# Editing a minibinder against a homing endonuclease

The target was a LAGLIDADG family homing endonuclease from Thermococcaceae.

Target sequence: MYYENDSTRSGRWSVEATSKELYLFLIRPREVLFDIAKLYPREFLRGFFDSEGCVCLDRKRKRAFISASNYDIGLLRFCKELLEDIGIESTIVLTKKKGSKAIIRGKEYRYTSDLYEIRISKLQSIRAFHVDIGFTIERKQKLLQSYLDYVTGRTFTL

Starting binder: QRFRVVKLSPSAFITLLFFIIFKLNRFIRFRENGEVGEEELATKAERLLRELEEMIDELAKRPSDDSSLRIRFEVDDGEIHIRFEFPDDRRRRR

Computed backbone of the complex, before any changes:
């Protein structure tokens, strides 16, 4: 069994797979992708937060939160629903308005769309994320673990 | 160019697929959102390749009881190529 195809836009990317199901998964419309994600919500959230997310530290308040930015508020609302189903609270905020300026490495840009951010900030929700979803990227998962160790007030020999 | 041979659990593989989809979508949106120079686009594509390799390395550390997966990523002139091969797997995976 082997299936190979190249589904590209003007040569910008292509995918080739020996599995028909994998190929069809990668080229499916977003709505179908969300239906599949409902079958694998933890993997979807893990993949999303590994790709888009970070552990943000507020050193002055000695707090951390998990966040991810995206222009697609529908995607973030879907993530929020999946998190709620798992028992994890989150909020979505607008962080950059369309047309606002940004200077990145000395170059001026304007946001072409509103930019949103989903945030997981309640301690109990951060604990649940760490246990039930987690970051695959070790540096992110270890940073989250360090925060959780700090807030429990534990002195570790480990 | 070169294949990475990795062993991934079903959960790790599904996680990887979603990760790839989100990274590609971000790359495509970056490319389409403005007056991006060729140098900036190439830099972003190389960073994407490094992030994909890091993710695979981390996922491969997880316990696995399943088949090997061959994965190749490469960036060529602003194009991203992804190839997945399963050795001998003919049965359903879902």
């Amino acid at each position: 069994m082997y299936y190979e195809n190249d589904s590209t836009r003007s040569g910008r990317w292509s995918v080739e797979a020996t599995s028909k199901e994998l190929y069809l998964f990668l080229i499916r419309p977003r709505e179908v992708l969300f239906d599949i994600a409902k079958l694998y919500p933890r993997e979807f959230l893990r993949g999303f937060f590994d790709s888009e997310g970070c552990v943000c530290l507020d050193r002055k308040r000695k707090r951390a939160f998990i966040s991810a930015s995206n222009y697609d508020i529908g995607l973030l609302r879907f993530c929020k629903e999946l998190l709620e189903d798992i028992g994890i609270e989150s909020t979505i905020v607008l962080t950059k308005k369309k047309g606002s300026k940004a200077i990145i490495r000395g170059k001026e840009y304007r946001y072409t769309s509103d930019l949103y951010e989903i945030r997981i900030s309640k301690l109990q929700s951060i604990r649940a994320f760490h246990v039930d979803i987690g970051f695959t990227i070790e540096r992110k998962q270890k940073l989250l673990q360090s925060y959780l160790d700090y807030v429990t007030g534990r002195t570790f020999t480990l | 160019q070169r294949f990475r041979v990795v062993k991934l659990s079903p959960s790790a593989f599904i996680t990887l697929l979603f990760f790839i989809i989100f990274k590609l979508n971000r790359f495509i949106r970056f490319r389409e959102n403005g007056e991006v120079g060729e140098e900036e686009l190439a830099t972003k594509a190389e960073r994407l390749l490094r992030e994909l390799e890091e993710m695979i390395d981390e996922l491969a550390k997880r316990p696995s009881d399943d088949s090997s997966l061959r994965i190749r990523f490469e960036v060529d002139d602003g194009e991203i190529h992804i190839r997945f091969e399963f050795p001998d797997d003919r049965r359903r995976r879902r």

Nothing was measured at the bench: every structure and outcome here was a model's prediction.

## The helical face

We begin with binder Arg31 to Glu and Leu59 to Asn, a pair predicted to diminish binding greatly. Glu31 removed a positive charge beside target Arg12, but lost that contact altogether. Leu59 had rested against target Thr136, which the polar Asn hardly reached, and the binder shifted.

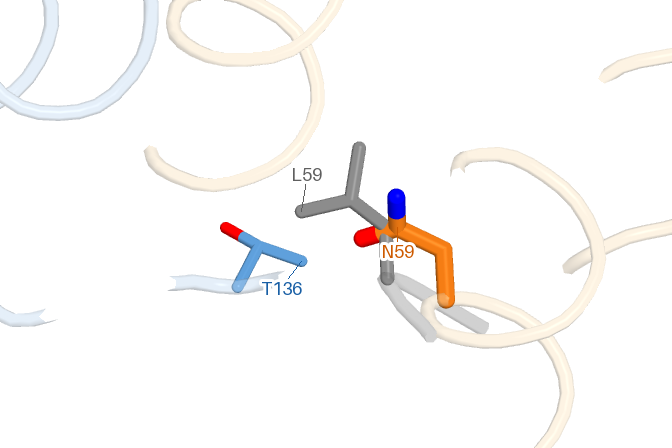
Binder Leu59 to Asn beside target Thr136, with the old side chain gray, the new one orange and the target blue. Here and below, any dashes link polar atoms that lie close in one sampled model; some don't hold up in repeat predictions, and the text doesn't count them.

Phe19 to Leu with Leu59 to Gln ranked far worse than the start. The binder's Phe19 ring had lain against target Asp50 and Ser51, and Leu59 against target Thr136. The model could not place this variant reliably, so its contacts offered no explanation.

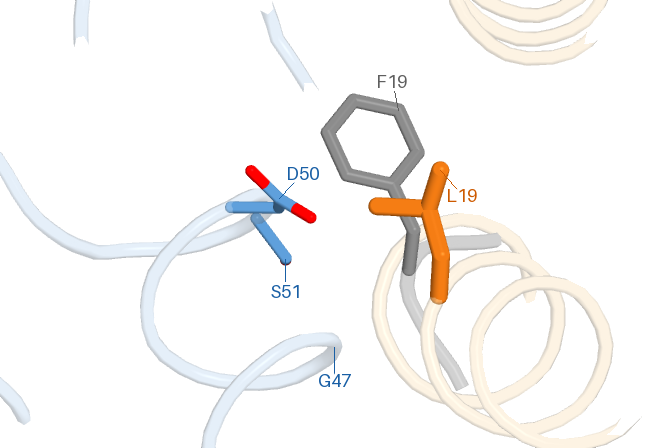
Binder Phe19 to Leu, with target Gly47, Asp50 and Ser51.

The next variant combined Phe18 to Leu, Phe19 to Ser and Glu32 to Asp, and was expected to hurt badly. Leu18 kept target Glu43 and Phe44 but lost the ring's reach to Phe25, Leu33 and Ala37. Ser19 traded packing for a backbone hydrogen bond to target Ser51, while Asp32 dropped the salt bridge to target Arg9. The smaller side chains probably left too much surface uncovered.

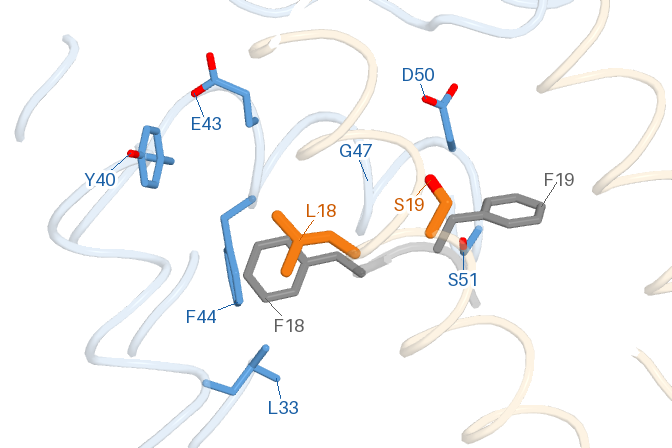
Binder Phe18 to Leu and Phe19 to Ser, with target Leu33, Glu43, Phe44 and Ser51.

With Ile21 to Phe, Phe22 to Gln and Glu32 to Val, the design was much less likely to bind, by the model. Binder Phe22 had nestled among target Phe44, Gly47, Phe48 and Leu75; Gln kept only Phe48, suggesting that an amide suited this greasy pocket poorly. Phe21 lost target Phe25 and Leu26, and Val32 could not pair with target Arg9.

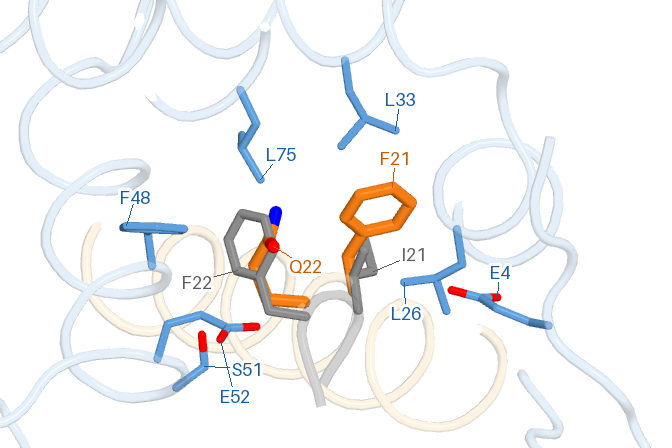
Binder Phe22 to Gln and Ile21 to Phe, with target Leu26, Leu33, Phe48 and Leu75.

Ser11 to Thr, Arg29 to Asn and Leu59 to Asn were together predicted to be very harmful. Thr11 still touched target Glu43, but without the hydrogen bond. Asn29 gave up the long arginine's contacts with target Tyr71 and Ser113, and Asn59 again only grazed target Thr136.

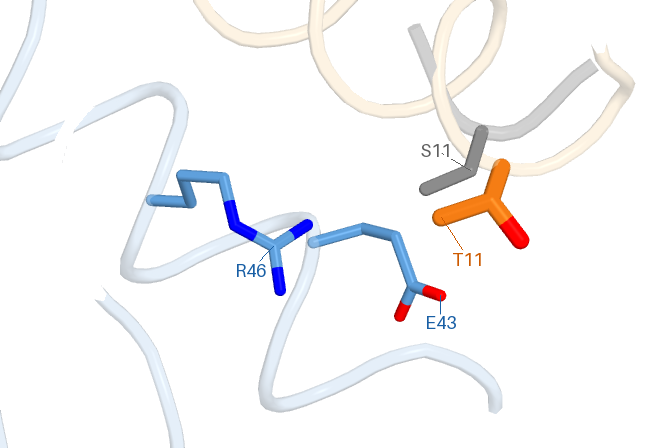
Binder Ser11 to Thr, with target Glu43 and Arg46.

## The pairing strand and the patch around target Asp50

On the binder's third strand, Arg83 to Lys with Phe86 to Tyr ranked about level with the start, which remained the best design so far. Lys83 lost a salt bridge to target Glu16 and a hydrogen bond to target Tyr2. As the pose moved, residue 86 left target Thr18, Ser19 and Leu22 for Arg12 and Trp13, pairing backbones with the latter. Gains and losses may have cancelled.

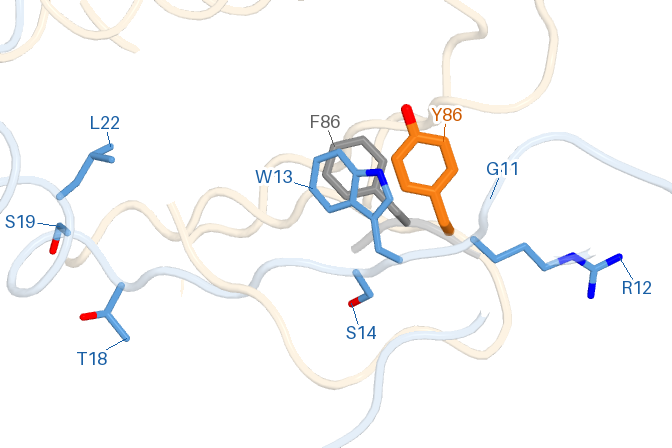
Binder Phe86 to Tyr, with target Arg12, Trp13, Thr18 and Leu22.

Phe19 to Tyr, Glu58 to Leu and Arg94 to Gln were predicted to be harmless but no better, and were not kept. Tyr19 preserved the aromatic contact with target Asp50 and Ser51. Leu58 removed a negative charge near target Glu138, though neighboring salt bridges to target Glu138 and Arg139 disappeared, perhaps offsetting that relief. Binder residue 94 had little contact either way.

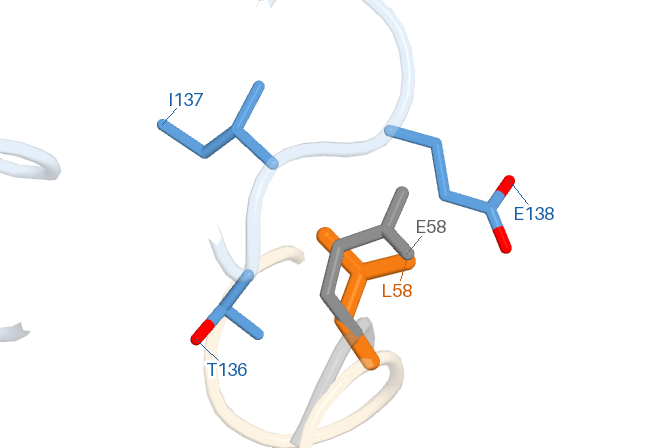
Binder Glu58 to Leu, with target Thr136, Ile137 and Glu138.

Thr15 to Tyr with Glu79 to Gln was expected to hurt. The tyrosine covered more of the target, exchanging a hydrogen bond to its Arg46 for one to its Asp50. But Gln79 let go of target Arg12, binder Glu54 lost target Arg139, and binder Arg62 approached the like-charged target Arg46. A richer local contact apparently did not cover the costs elsewhere.

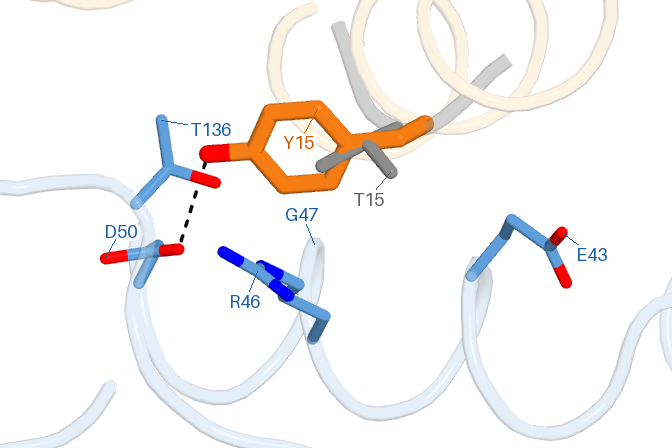
Binder Thr15 to Tyr, with target Glu43, Arg46 and Asp50.

Then came Phe19 to Arg, Arg29 to Leu and Glu79 to Ser, which ranked far worse. Arg19 formed a salt bridge with target Asp50, but binder Met55 came away from that residue and from target Thr136. Leu29 merely brushed target Tyr71, and Ser79 lost target Arg12. The new charge pair seemingly could not replace the lost packing.

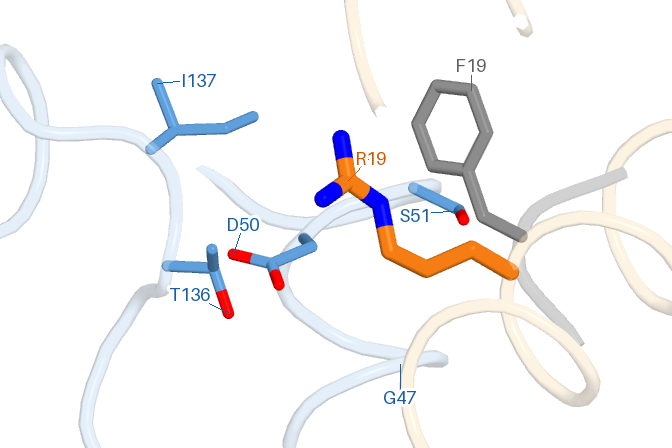
Binder Phe19 to Arg, with target Asp50, Ser51 and Thr136.

## Charges at the rim and the second helix

Binding was predicted to diminish sharply with Arg26 to Tyr, Glu54 to Lys and Ile80 to Arg. The first two edits removed salt bridges to target Glu52 and Arg139, respectively. In the shifted pose, residue 80 also lost its backbone hydrogen bonds to target Arg12 and Ser14. Any of these losses could have mattered.

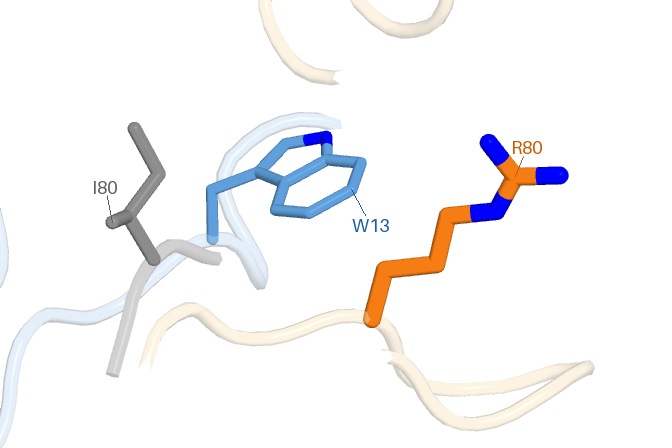
Binder Ile80 to Arg with target Trp13, the old binder overlaid on the new pose.

Glu40 to Trp, Met55 to Asn and Leu59 to Gln made binding much less likely, by the model. Trp40 swapped a salt bridge with target Lys107 for packing against target Ile104 and Arg105. Asn55 and Gln59 gained hydrogen bonds to target Asp50 and Thr136. Amides must shed water to make such bonds, so these may have been poor substitutes for nonpolar contact.

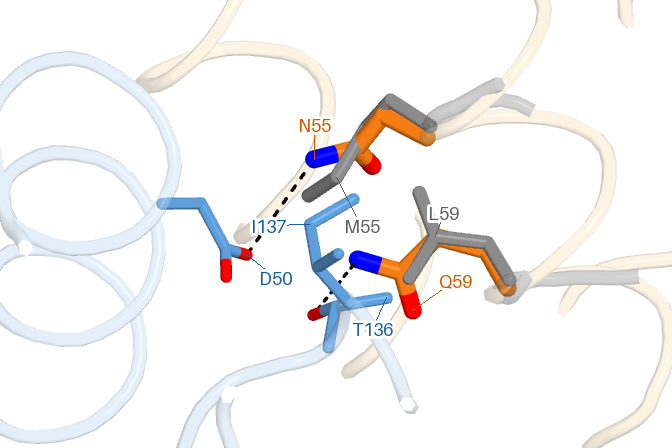
Binder Met55 to Asn and Leu59 to Gln, with target Asp50, Thr136 and Ile137.

## The strand edge and its neighboring helices

Ile21 to Leu with Phe84 to Ile ranked better than the start and became the best design so far. Leu21 lay against target Leu22, Phe25 and Leu26, leaving Leu33, while binder Leu24 and Asn25 joined that patch. Phe84 had touched target Val15, Leu22 and Leu26 and paired backbones with Glu16 and Thr18; Ile84 paired with target Val15 instead. The realigned strand and helix perhaps fitted better together, though neither edit was tested alone.

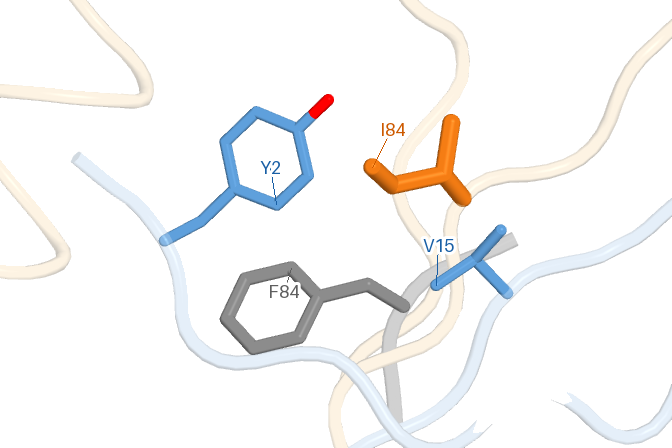
Binder Phe84 to Ile with target Tyr2 and Val15, the old binder overlaid on the new pose.

Added to that design, Glu85 to Asp, Phe86 to Tyr and Pro87 to Glu were predicted to boost binding, and all were carried forward. Glu85 had only skimmed target Trp13, whereas Asp85 hydrogen-bonded to target Ser14. Tyr86 kept the packing and backbone pairing with target Trp13. Where proline had made no lasting contact, Glu87 formed a salt bridge with target Arg12. These new polar partnerships plausibly secured the strand.

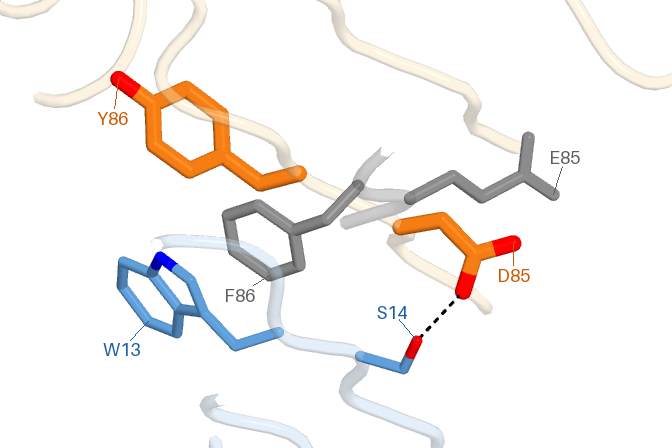
Binder Phe86 to Tyr and Glu85 to Asp with target Trp13 and Ser14, the old binder overlaid on the new pose.

Arg4 to Val, Glu35 to Leu and Met55 to Phe ranked far worse than this new best design. Binder residue 4 stayed off the interface, Leu35 found target Tyr109, and Phe55 added target Ile137 to Asp50 and Thr136. Binder Glu32 lost target Tyr23, but the contacts did not explain so large a drop.

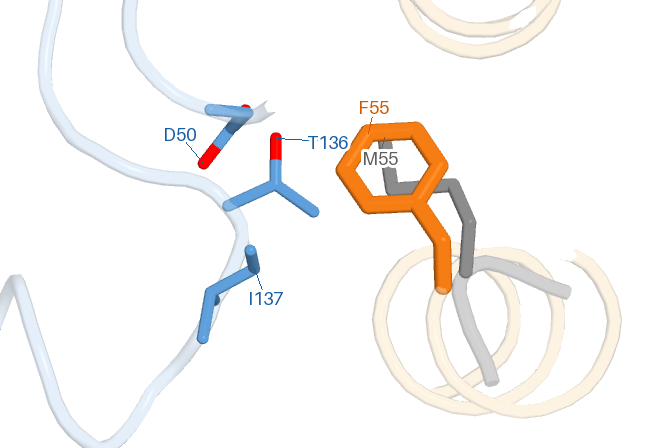
Binder Met55 to Phe, with target Asp50, Thr136 and Ile137.

Glu32 to Arg with Arg83 to Lys was predicted to be harmful. Lys83 added a salt bridge to the existing contact with target Glu16, but Arg32 left target Tyr23. Binder Ile28 and Tyr86 also lost their packing against target Leu22 and Trp13, which may have outweighed the gain.

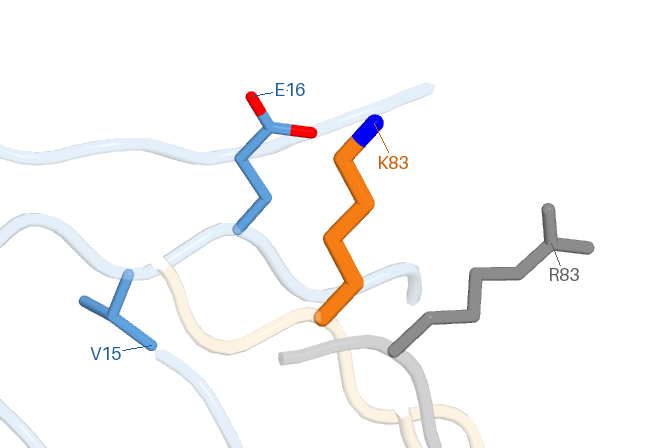
Binder Arg83 to Lys, with target Val15 and Glu16.

## The whole interface

The best design overall carried Ile21 to Leu, Phe84 to Ile, Glu85 to Asp, Phe86 to Tyr and Pro87 to Glu. It ranked far better than the start, with a confidently predicted interface.

Final binder: QRFRVVKLSPSAFITLLFFILFKLNRFIRFRENGEVGEEELATKAERLLRELEEMIDELAKRPSDDSSLRIRFEVDDGEIHIRIDYEDDRRRRR

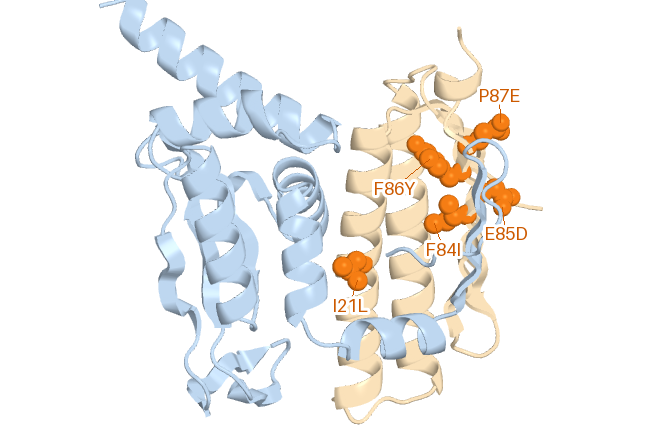
The final complex, with the target pale blue, the binder pale orange and the side chains changed from the start as orange spheres.

So what did this target want? Because edits always came in groups, preferences at single positions were inferences. On the binder's first helix, the predictions favored large nonpolar side chains: Phe18 and Phe22 around target Phe44, Leu21 against target Phe25 and Leu26, and an aromatic ring, Phe or Tyr, at 19 over target Asp50 and Ser51. On the second helix they favored Met55 and Leu59 beside target Thr136.

The preferred binder strand paired its backbone along target Gly11 to Ser19, with Ile at 84, a short hydrogen-bond acceptor at 85, an aromatic at 86 against target Trp13, and an acid at 87 facing target Arg12. The predictions also favored keeping binder Arg26 opposite target Glu52, and binder Glu32 against target Tyr23.

They argued against replacing the first helix's rings at 18, 19 and 22 with nonaromatic residues, putting amides at 55 or 59, or enlarging 55 to Phe. Above all, they disfavored gaining a hydrogen bond or salt bridge at the expense of the packing around it.